# Tuning a minibinder against ribosome-binding factor A

The binder covered a broad surface of ribosome-binding factor A from Mycoplasmatota. Strands and a loop offered hydrophobic side chains in the middle, with helices on one side and a helical stretch near the C-terminus, rich in isoleucine and charged residues, on the other.

Target sequence: MSKIKTLRLEATIHKLLSQAISTEINNSLIKTSVITAIKLSDDKSVAKIYIDCLIPNNIAKTLQAYKDATGVFRHVLSKHLTIRRIPQLVFYYDDSISKGAKIDQILAEIKQEKKENHE

Starting binder, a three-helix design of 83 residues: QSFEDLSPEEKAKLRAQLRQLEKMYRLTNIQIKVLYGDPKENKLAREFRKMRKDILKEGVEDGDVEEAMEKMIELALLIQKLQ

Predicted starting complex, target first:
């Protein structure tokens, strides 16, 4: 499978699973989380699912909730994908969103915008 | 009360709250891109960026971002539901 086709499949899985959270899931830990990325293994046997929480939730409990819901997620994929085998789903915490926040830059942007608006 | 007038403890608390708010903003943008497509071409993403600036400014001026955080989570859940 070409790199472009792999990226398309990752994007399709990302969208399908994110939609399934809204329509197929009742667990509040999952409903207040976000799937941030999907990475397929080279042989496409595994899909690595990266998640983070919108509110301060226990990440270990959230990951366990995803693991417990794997059957629902795999069912959604099987209904919409035409690939030969649905990959095994493995869930990971994505800590890069928290590390990327630069508060001093944000405060500077707010201060600069206030000056332009009032003067 | 401006940020510069706050005590060191108050500044640390506000910085932590702003970090959490920015995290929620970044996560919500990922959801918008995944569910609705390219943020450059997506009117919803542009409107959300404008709202983030207004919410952060209000939070800094009030010295508290708790209401802003509640607004952001409500919007994130609404964006999921609109699909």
């Amino acid at each position: 499978m070409s790199k472009i086709k792999t990226l398309r499949l990752e994007a399709t899985i990302h969208k399908l699973l994110s939609q399934a959270i809204s329509t197929e899931i009742n667990n509040s830990l999952i409903k207040t989380s976000v799937i941030t990325a999907i990475k397929l293994s080279d042989d496409k046997s595994v899909a690595k699912i990266y998640i983070d929480c919108l509110i301060p939730n226990n990440i270990a409990k959230t990951l366990q909730a995803y693991k417990d819901a794997t059957g629902v997620f795999r069912h959604v994929l099987s209904k919409h994908l035409t690939i030969r085998r649905i990959p095994q789903l493995v869930f990971y915490y994505d800590d890069s969103i928290s590390k990327g926040a630069k508060i001093d830059q944000i405060l500077a942007e707010i201060k600069q915008e206030k000056k332009e608006n009032h003067e | 009360q401006s940020f510069e007038d706050l005590s060191p403890e108050e500044k640390a608390k506000l910085r932590a709250q702003l970090r959490q708010l920015e995290k929620m903003y970044r996560l919500t943008n990922i959801q918008i891109k995944v569910l609705y497509g390219d943020p450059k071409e997506n009117k919803l993403a542009r409107e959300f960026r404008k709202m983030r600036k207004d919410i952060l400014k209000e939070g800094v001026e009030d010295g508290d971002v708790e209401e802003a955080m509640e607004k952001m989570i409500e919007l994130a859940l609404l964006i999921q539901k609109l699909q």

All structures and binding effects described here came from computation, and none was measured in a laboratory. At each step, a script made substitutions in the incumbent, the best design so far, and the variant was compared with it. Substitutions always refer to the binder.

## Step 1: Phe3Tyr + Lys13Glu + Tyr36Leu + Leu56Phe

This combination ranked far worse than the starting design and could not be placed reliably on the target. Phe3, in the opening loop, and Lys13 and Tyr36, in helix 1, had made no consistent contact. Leu56, in helix 2, had only grazed target Ile106 and Ile110. Such sparse contacts did not explain the result.

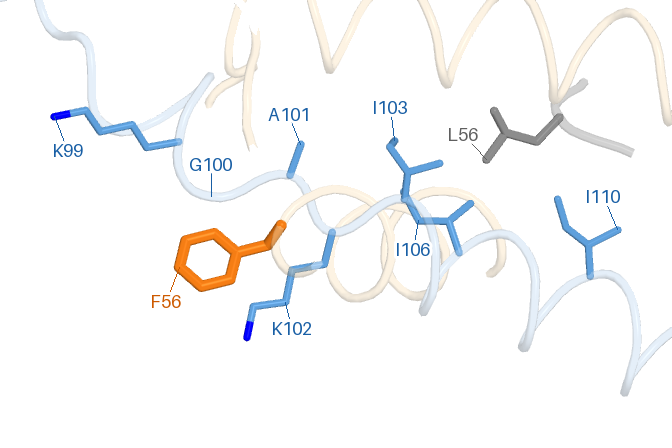
Leu56Phe overlaid on the earlier pose near target Ile106 and Ile110, with the old side chain gray, the new one orange and target residues blue. The close-ups each come from a single predicted structure, whose polar contacts are dashed; the text goes by what most predictions agree on, which may be fewer bonds.

## Step 2: Leu18Val + Arg19Lys + Glu22Gly + Ile73Val

The calculation strongly disfavored these substitutions, yielding no trustworthy binding arrangement. In helix 1, Leu18 had rested on target Ile103 and Leu107, and Glu22 on target Ala101 and Ile106, while Arg19 was marginal. In helix 3, Ile73 had met target Ile55. Every replacement was smaller, so lost packing was a plausible cause, as was glycine's tendency to loosen helices.

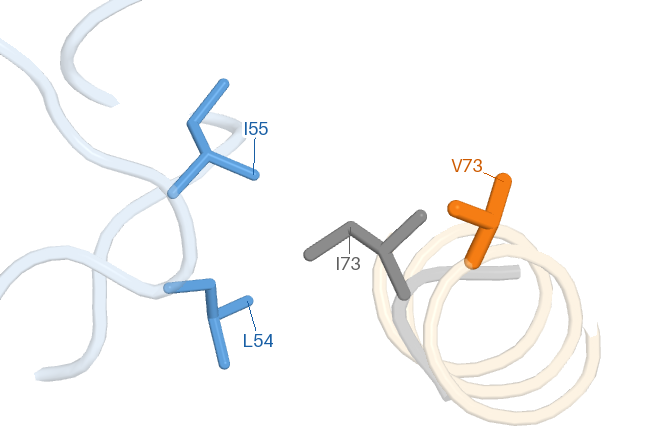
Ile73Val overlaid on the earlier pose beside target Leu54 and Ile55.

## Step 3: Arg26His + Lys53Glu + Leu56Glu + Leu77Lys

The set was predicted to be highly deleterious, and its position on the target was uncertain. Arg26, in helix 1, had lain against target Ile97 and Gly100, hydrogen-bonding to the latter's backbone. The other three, in helices 2 and 3, had only brushed the target. Replacing two leucines with charged residues may have disturbed the binder's own packing, but no cause was isolated.

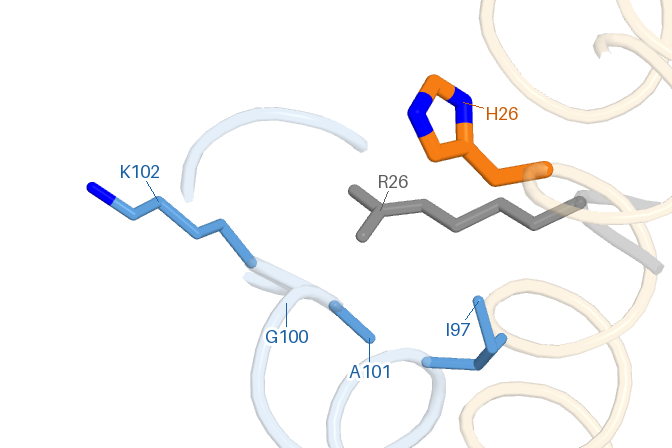
Arg26His overlaid on the earlier pose near target Ile97 and Gly100.

## Step 4: Glu61Arg + Ile73Leu

The modelled interaction got stronger, and this variant became the incumbent. Ile73 had packed on target Ile55, whereas leucine, which branches farther from the backbone, reached target Leu54 too. Binder Gln20 also gained contact with target Pro56. In helix 2, Glu61 had skimmed target Lys114, and arginine found no steady partner. Broader hydrophobic coverage or the charge reversal could have been responsible.

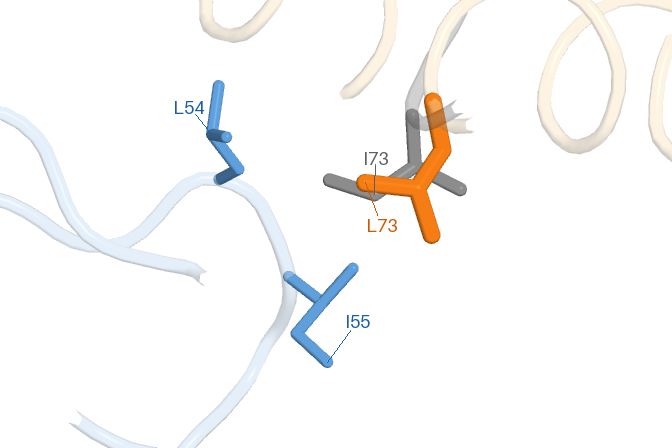
Ile73Leu beside target Leu54 and Ile55.

## Step 5: Arg26Lys + Val34Gly

This pair ranked far below the incumbent, with no dependable model of the complex. Lysine kept the charge of Arg26 but lacked the flat guanidinium group. Glycine removed the helix 1 side chain that had packed against target His14 and Lys15, and may also have made that helix less stable.

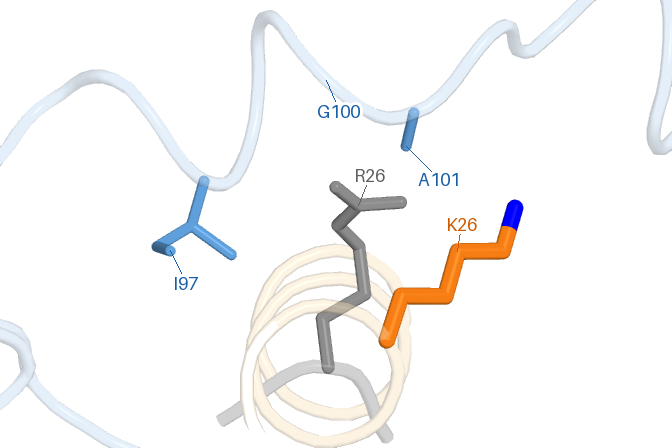
Arg26Lys overlaid on the earlier pose near target Ile97, Gly100 and Ala101.

## Step 6: Glu22Tyr + Gln83Ser

These substitutions were predicted to be very deleterious, leaving the binding mode unresolved. Glu22 had fitted against target Ala101 and Ile106, where a rigid aromatic ring may have been hard to accommodate. Shortening the terminal Gln83, which had touched target Gln19, could also have contributed.

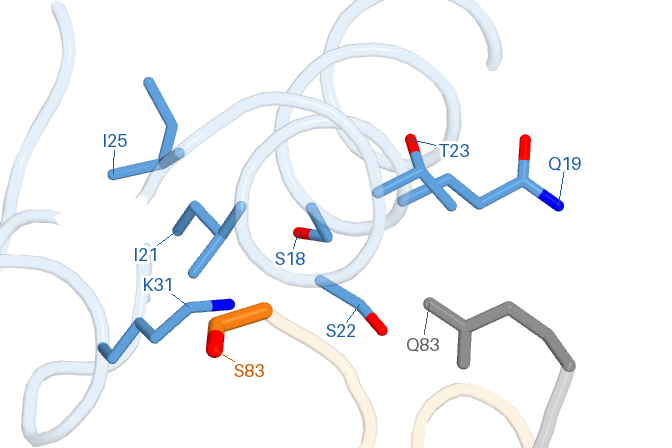
Gln83Ser overlaid on the earlier pose near target Ser18, Gln19 and Ser22.

## Step 7: Ala76Leu + Gln80Pro

The pair was predicted to be neutral, so the incumbent stayed. In helix 3, Leu76 kept alanine's contact with target Leu54 and added target Val34. Pro80 merely packed on target Ser22, whereas Gln80 had hydrogen-bonded to that residue through its own backbone, and also to the backbone of target Lys31. Added packing may have offset the lost bonds.

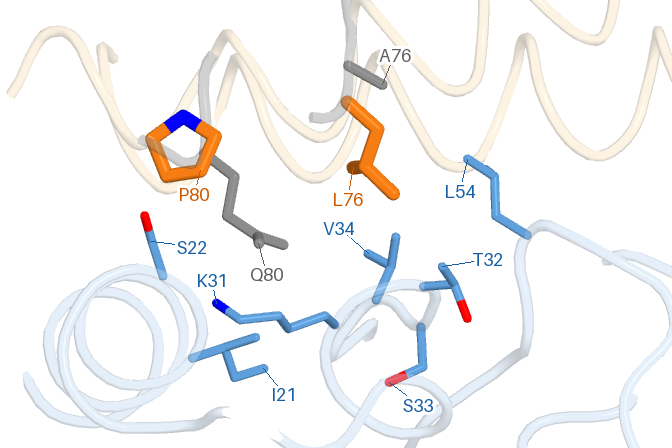
Ala76Leu + Gln80Pro among target Ser22, Lys31, Val34 and Leu54.

## Step 8: Ser2Thr + Arg26Ile

This variant ranked about level with the incumbent and was not kept. Position 2 made no stable contact either way. Ile26 gave up arginine's hydrogen bond to target Gly100 but packed on target Ile97 and Ala101, while binder Lys57 gained a salt bridge to target Glu113. Position 26 therefore seemed able to manage without a positive charge when it supplied hydrophobic packing.

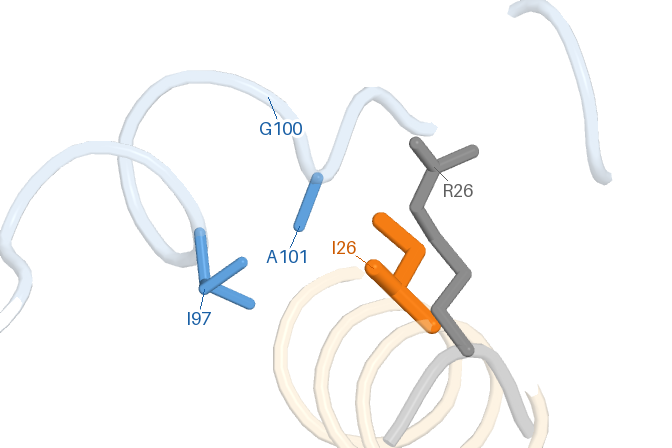
Arg26Ile beside target Ile97, Gly100 and Ala101.

## Step 9: Phe3Tyr + Tyr25Met + Leu56Phe + Leu78Ala

The calculation favored this combination, which became the new incumbent. Tyr3 packed on target Leu107, where phenylalanine had made no lasting contact, and Phe56 met target Ile106, where leucine had met Ile110. Positions 25 and 78 stayed off the interface. Binder Leu18 additionally reached target Ile106, and binder Lys23 reached target Ile97.

Fuller coverage of the target's hydrophobic helical face was a reasonable explanation, although no single substitution could be credited. Phe3Tyr and Leu56Phe had both appeared in step 1, so that outcome probably reflected their companions or the earlier background.

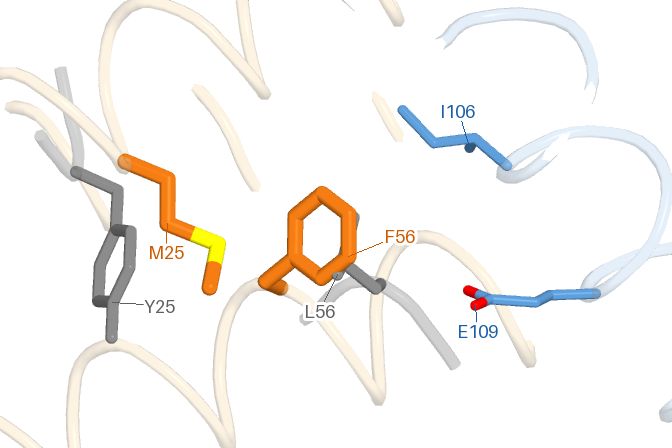
Leu56Phe + Tyr25Met near target Ile106 and Glu109, with the old binder overlaid on the new pose.

## Step 10: Glu22Tyr + Ile30Leu

The modelled interaction became much weaker, and the binder adopted a different pose. Position 22 exchanged target Ala101 and Ile106 for Ile97 and Lys102. Position 30, also in helix 1, left target Val34 and Thr36 for Ser22. This second setback involving Tyr22 suggested a poor fit for the ring, though it was never tested alone.

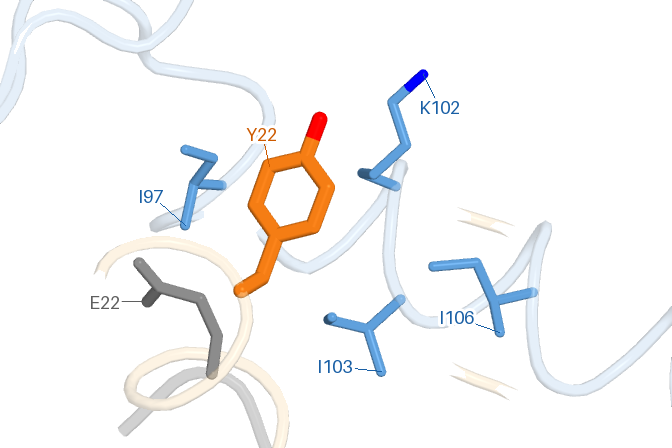
Glu22Tyr near target Ile97, Lys102 and Ile106, with the old binder overlaid on the new pose.

## Step 11: Leu35Glu + Gln80Asn

The variant ranked much worse, and the binder shifted. Leu35, in helix 1, had packed on target Ser18 and Gln19, and Gln80 had hydrogen-bonded to target Ser22 and Lys31. Neither replacement held a steady contact. Because proline had been tolerated at position 80 in step 7, exchanging the hydrophobic Leu35 for a charged residue was the likelier cause.

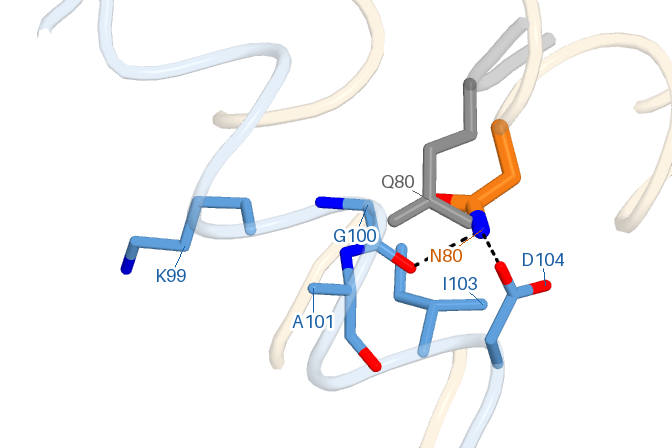
Gln80Asn with target Lys99, Ile103 and Asp104, the old binder overlaid on the new pose.

## Step 12: Leu73Ile + Leu77Ala

The calculation found little difference, and the incumbent was retained. Restoring Ile73 preserved contact with target Ile55 but dropped Leu54. Ala77 lost leucine's faint contact with target Lys31 and Thr32, and binder Gln80 lost its bond to the target Lys31 backbone. These contacts seemed dispensable, which cautioned against crediting step 4 to Leu73 alone.

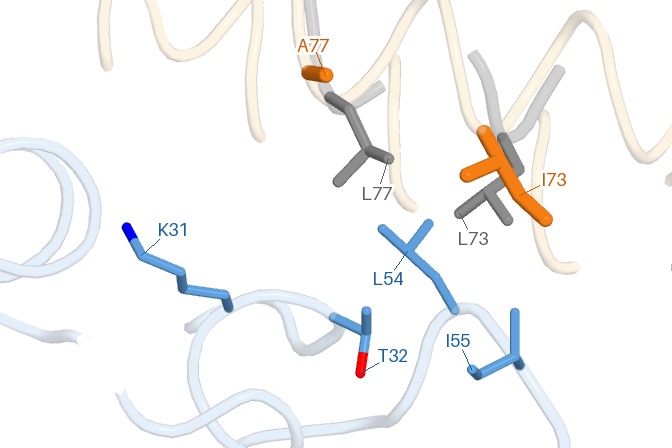
Leu73Ile + Leu77Ala near target Lys31, Thr32, Leu54 and Ile55.

## Step 13: Leu27Ile + Val34Ile

Both changes were conservative, yet together they were strongly disfavored by the calculation. Leu27, in helix 1, had touched target Val34, Asp52, Leu54 and Ile97, and isoleucine lost the last of these. Binder position 34 kept target His14 but lost Lys15. The pose moved, detaching binder Gln20 from target Leu54 and Pro56. Side-chain shape apparently mattered here, beyond hydrophobicity alone.

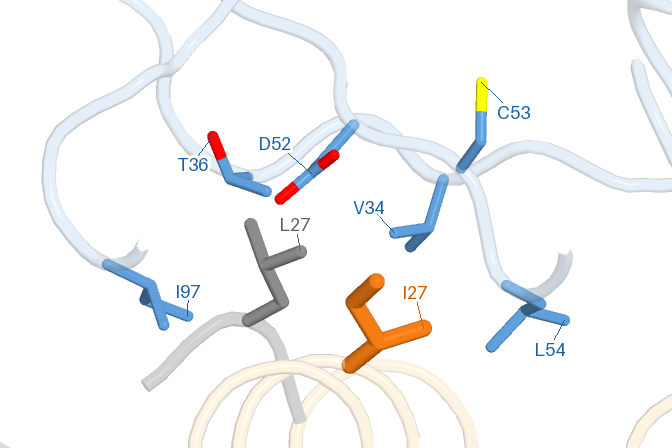
Leu27Ile among target Val34, Asp52, Leu54 and Ile97.

## Step 14: Leu18Val + Asp54Arg

A large loss of affinity was predicted. Leu18 had spanned target Ile106, Leu107 and Ile110, while the shorter valine met Ile103 and Ile106. Binder Val60 also lost target Ile110, although binder Phe56 gained it. Binder position 54, in helix 2, had no steady contact before or after. Together with step 2, this pointed to leucine's reach, without excluding an effect of the charge reversal.

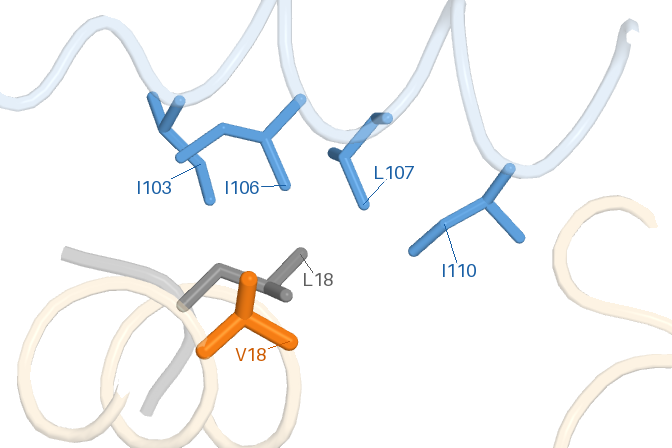
Leu18Val facing target Ile103, Ile106, Leu107 and Ile110.

## Step 15: Arg26Gln + Leu27Ser

This pair ranked far worse, and no credible complex emerged. Both original residues had packed on target Ile97, and Arg26 had also bonded to its backbone in the incumbent. Small, polar serine probably could not fill the hydrophobic site that Leu27 occupied, though the role of glutamine remained unseparated.

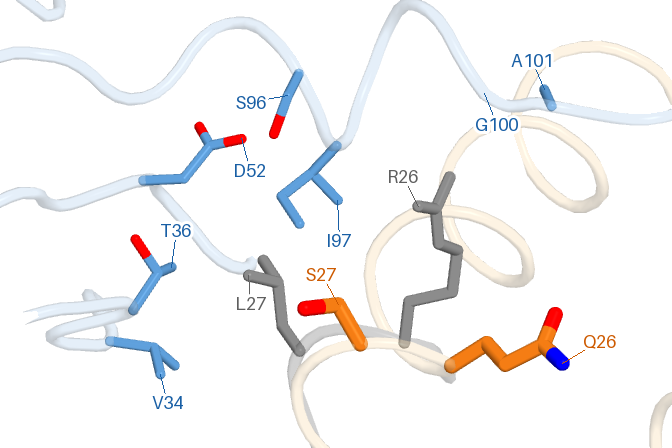
Leu27Ser + Arg26Gln overlaid on the earlier pose near target Val34, Asp52, Ile97 and Gly100.

## Step 16: Ile30Phe + Gln31Phe + Val34Asp + Lys81Leu

The combination was predicted to be severely deleterious and gave no reliable placement. Ile30 and Gln31 had packed on target Val34, where two aromatic rings may have caused crowding. Aspartate put a charge where binder Val34 had fitted against target His14 and Lys15. Lys81, in helix 3, had only skirted target Ser22.

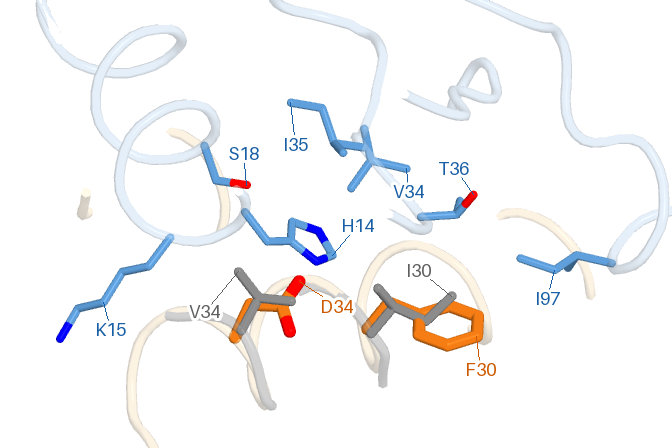
Ile30Phe + Val34Asp near target His14, Lys15, Val34 and Thr36.

## The resulting design

The best design was the incumbent from step 9, carrying Phe3Tyr + Tyr25Met + Leu56Phe + Glu61Arg + Ile73Leu + Leu78Ala. It ranked far better than the start, with a confidently predicted interface.

Final sequence: QSYEDLSPEEKAKLRAQLRQLEKMMRLTNIQIKVLYGDPKENKLAREFRKMRKDIFKEGVRDGDVEEAMEKMLELALAIQKLQ

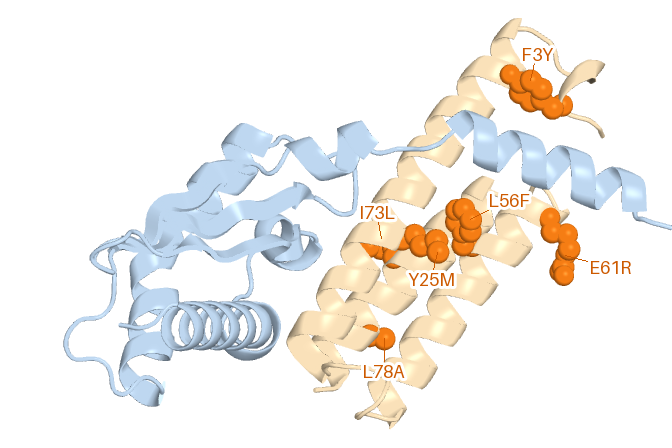
The whole complex, with the target pale blue, the binder pale orange and side chains that differ from the start as orange spheres.

## What the predictions favored

Helix 1 carried most of the interface. The predictions favored keeping Leu18 against target Ile106, Leu107 and Ile110, and Leu27 against target Val34, Leu54 and Ile97. They also favored aliphatic Ile30, Val34 and Leu35 on the binder, Glu22 against target Ala101 and Ile106, and arginine or isoleucine at position 26.

Around these, the best model had salt bridges from binder Glu4, Arg15 and Lys23 to target Lys111, Asp104 and Asp52, respectively, though these were never varied. Gains came at the edges, in sets that included aromatic Tyr3 and Phe56, and Arg61, which ended up against target Glu113. Position 73 accepted leucine or isoleucine.

The predictions argued against shortening Leu18, reshaping or shrinking Leu27, placing tyrosine at 22, replacing binder Ile30 or Val34, or putting a charge at 35. Since every substitution arrived with others, these preferences remained inferences about individual positions.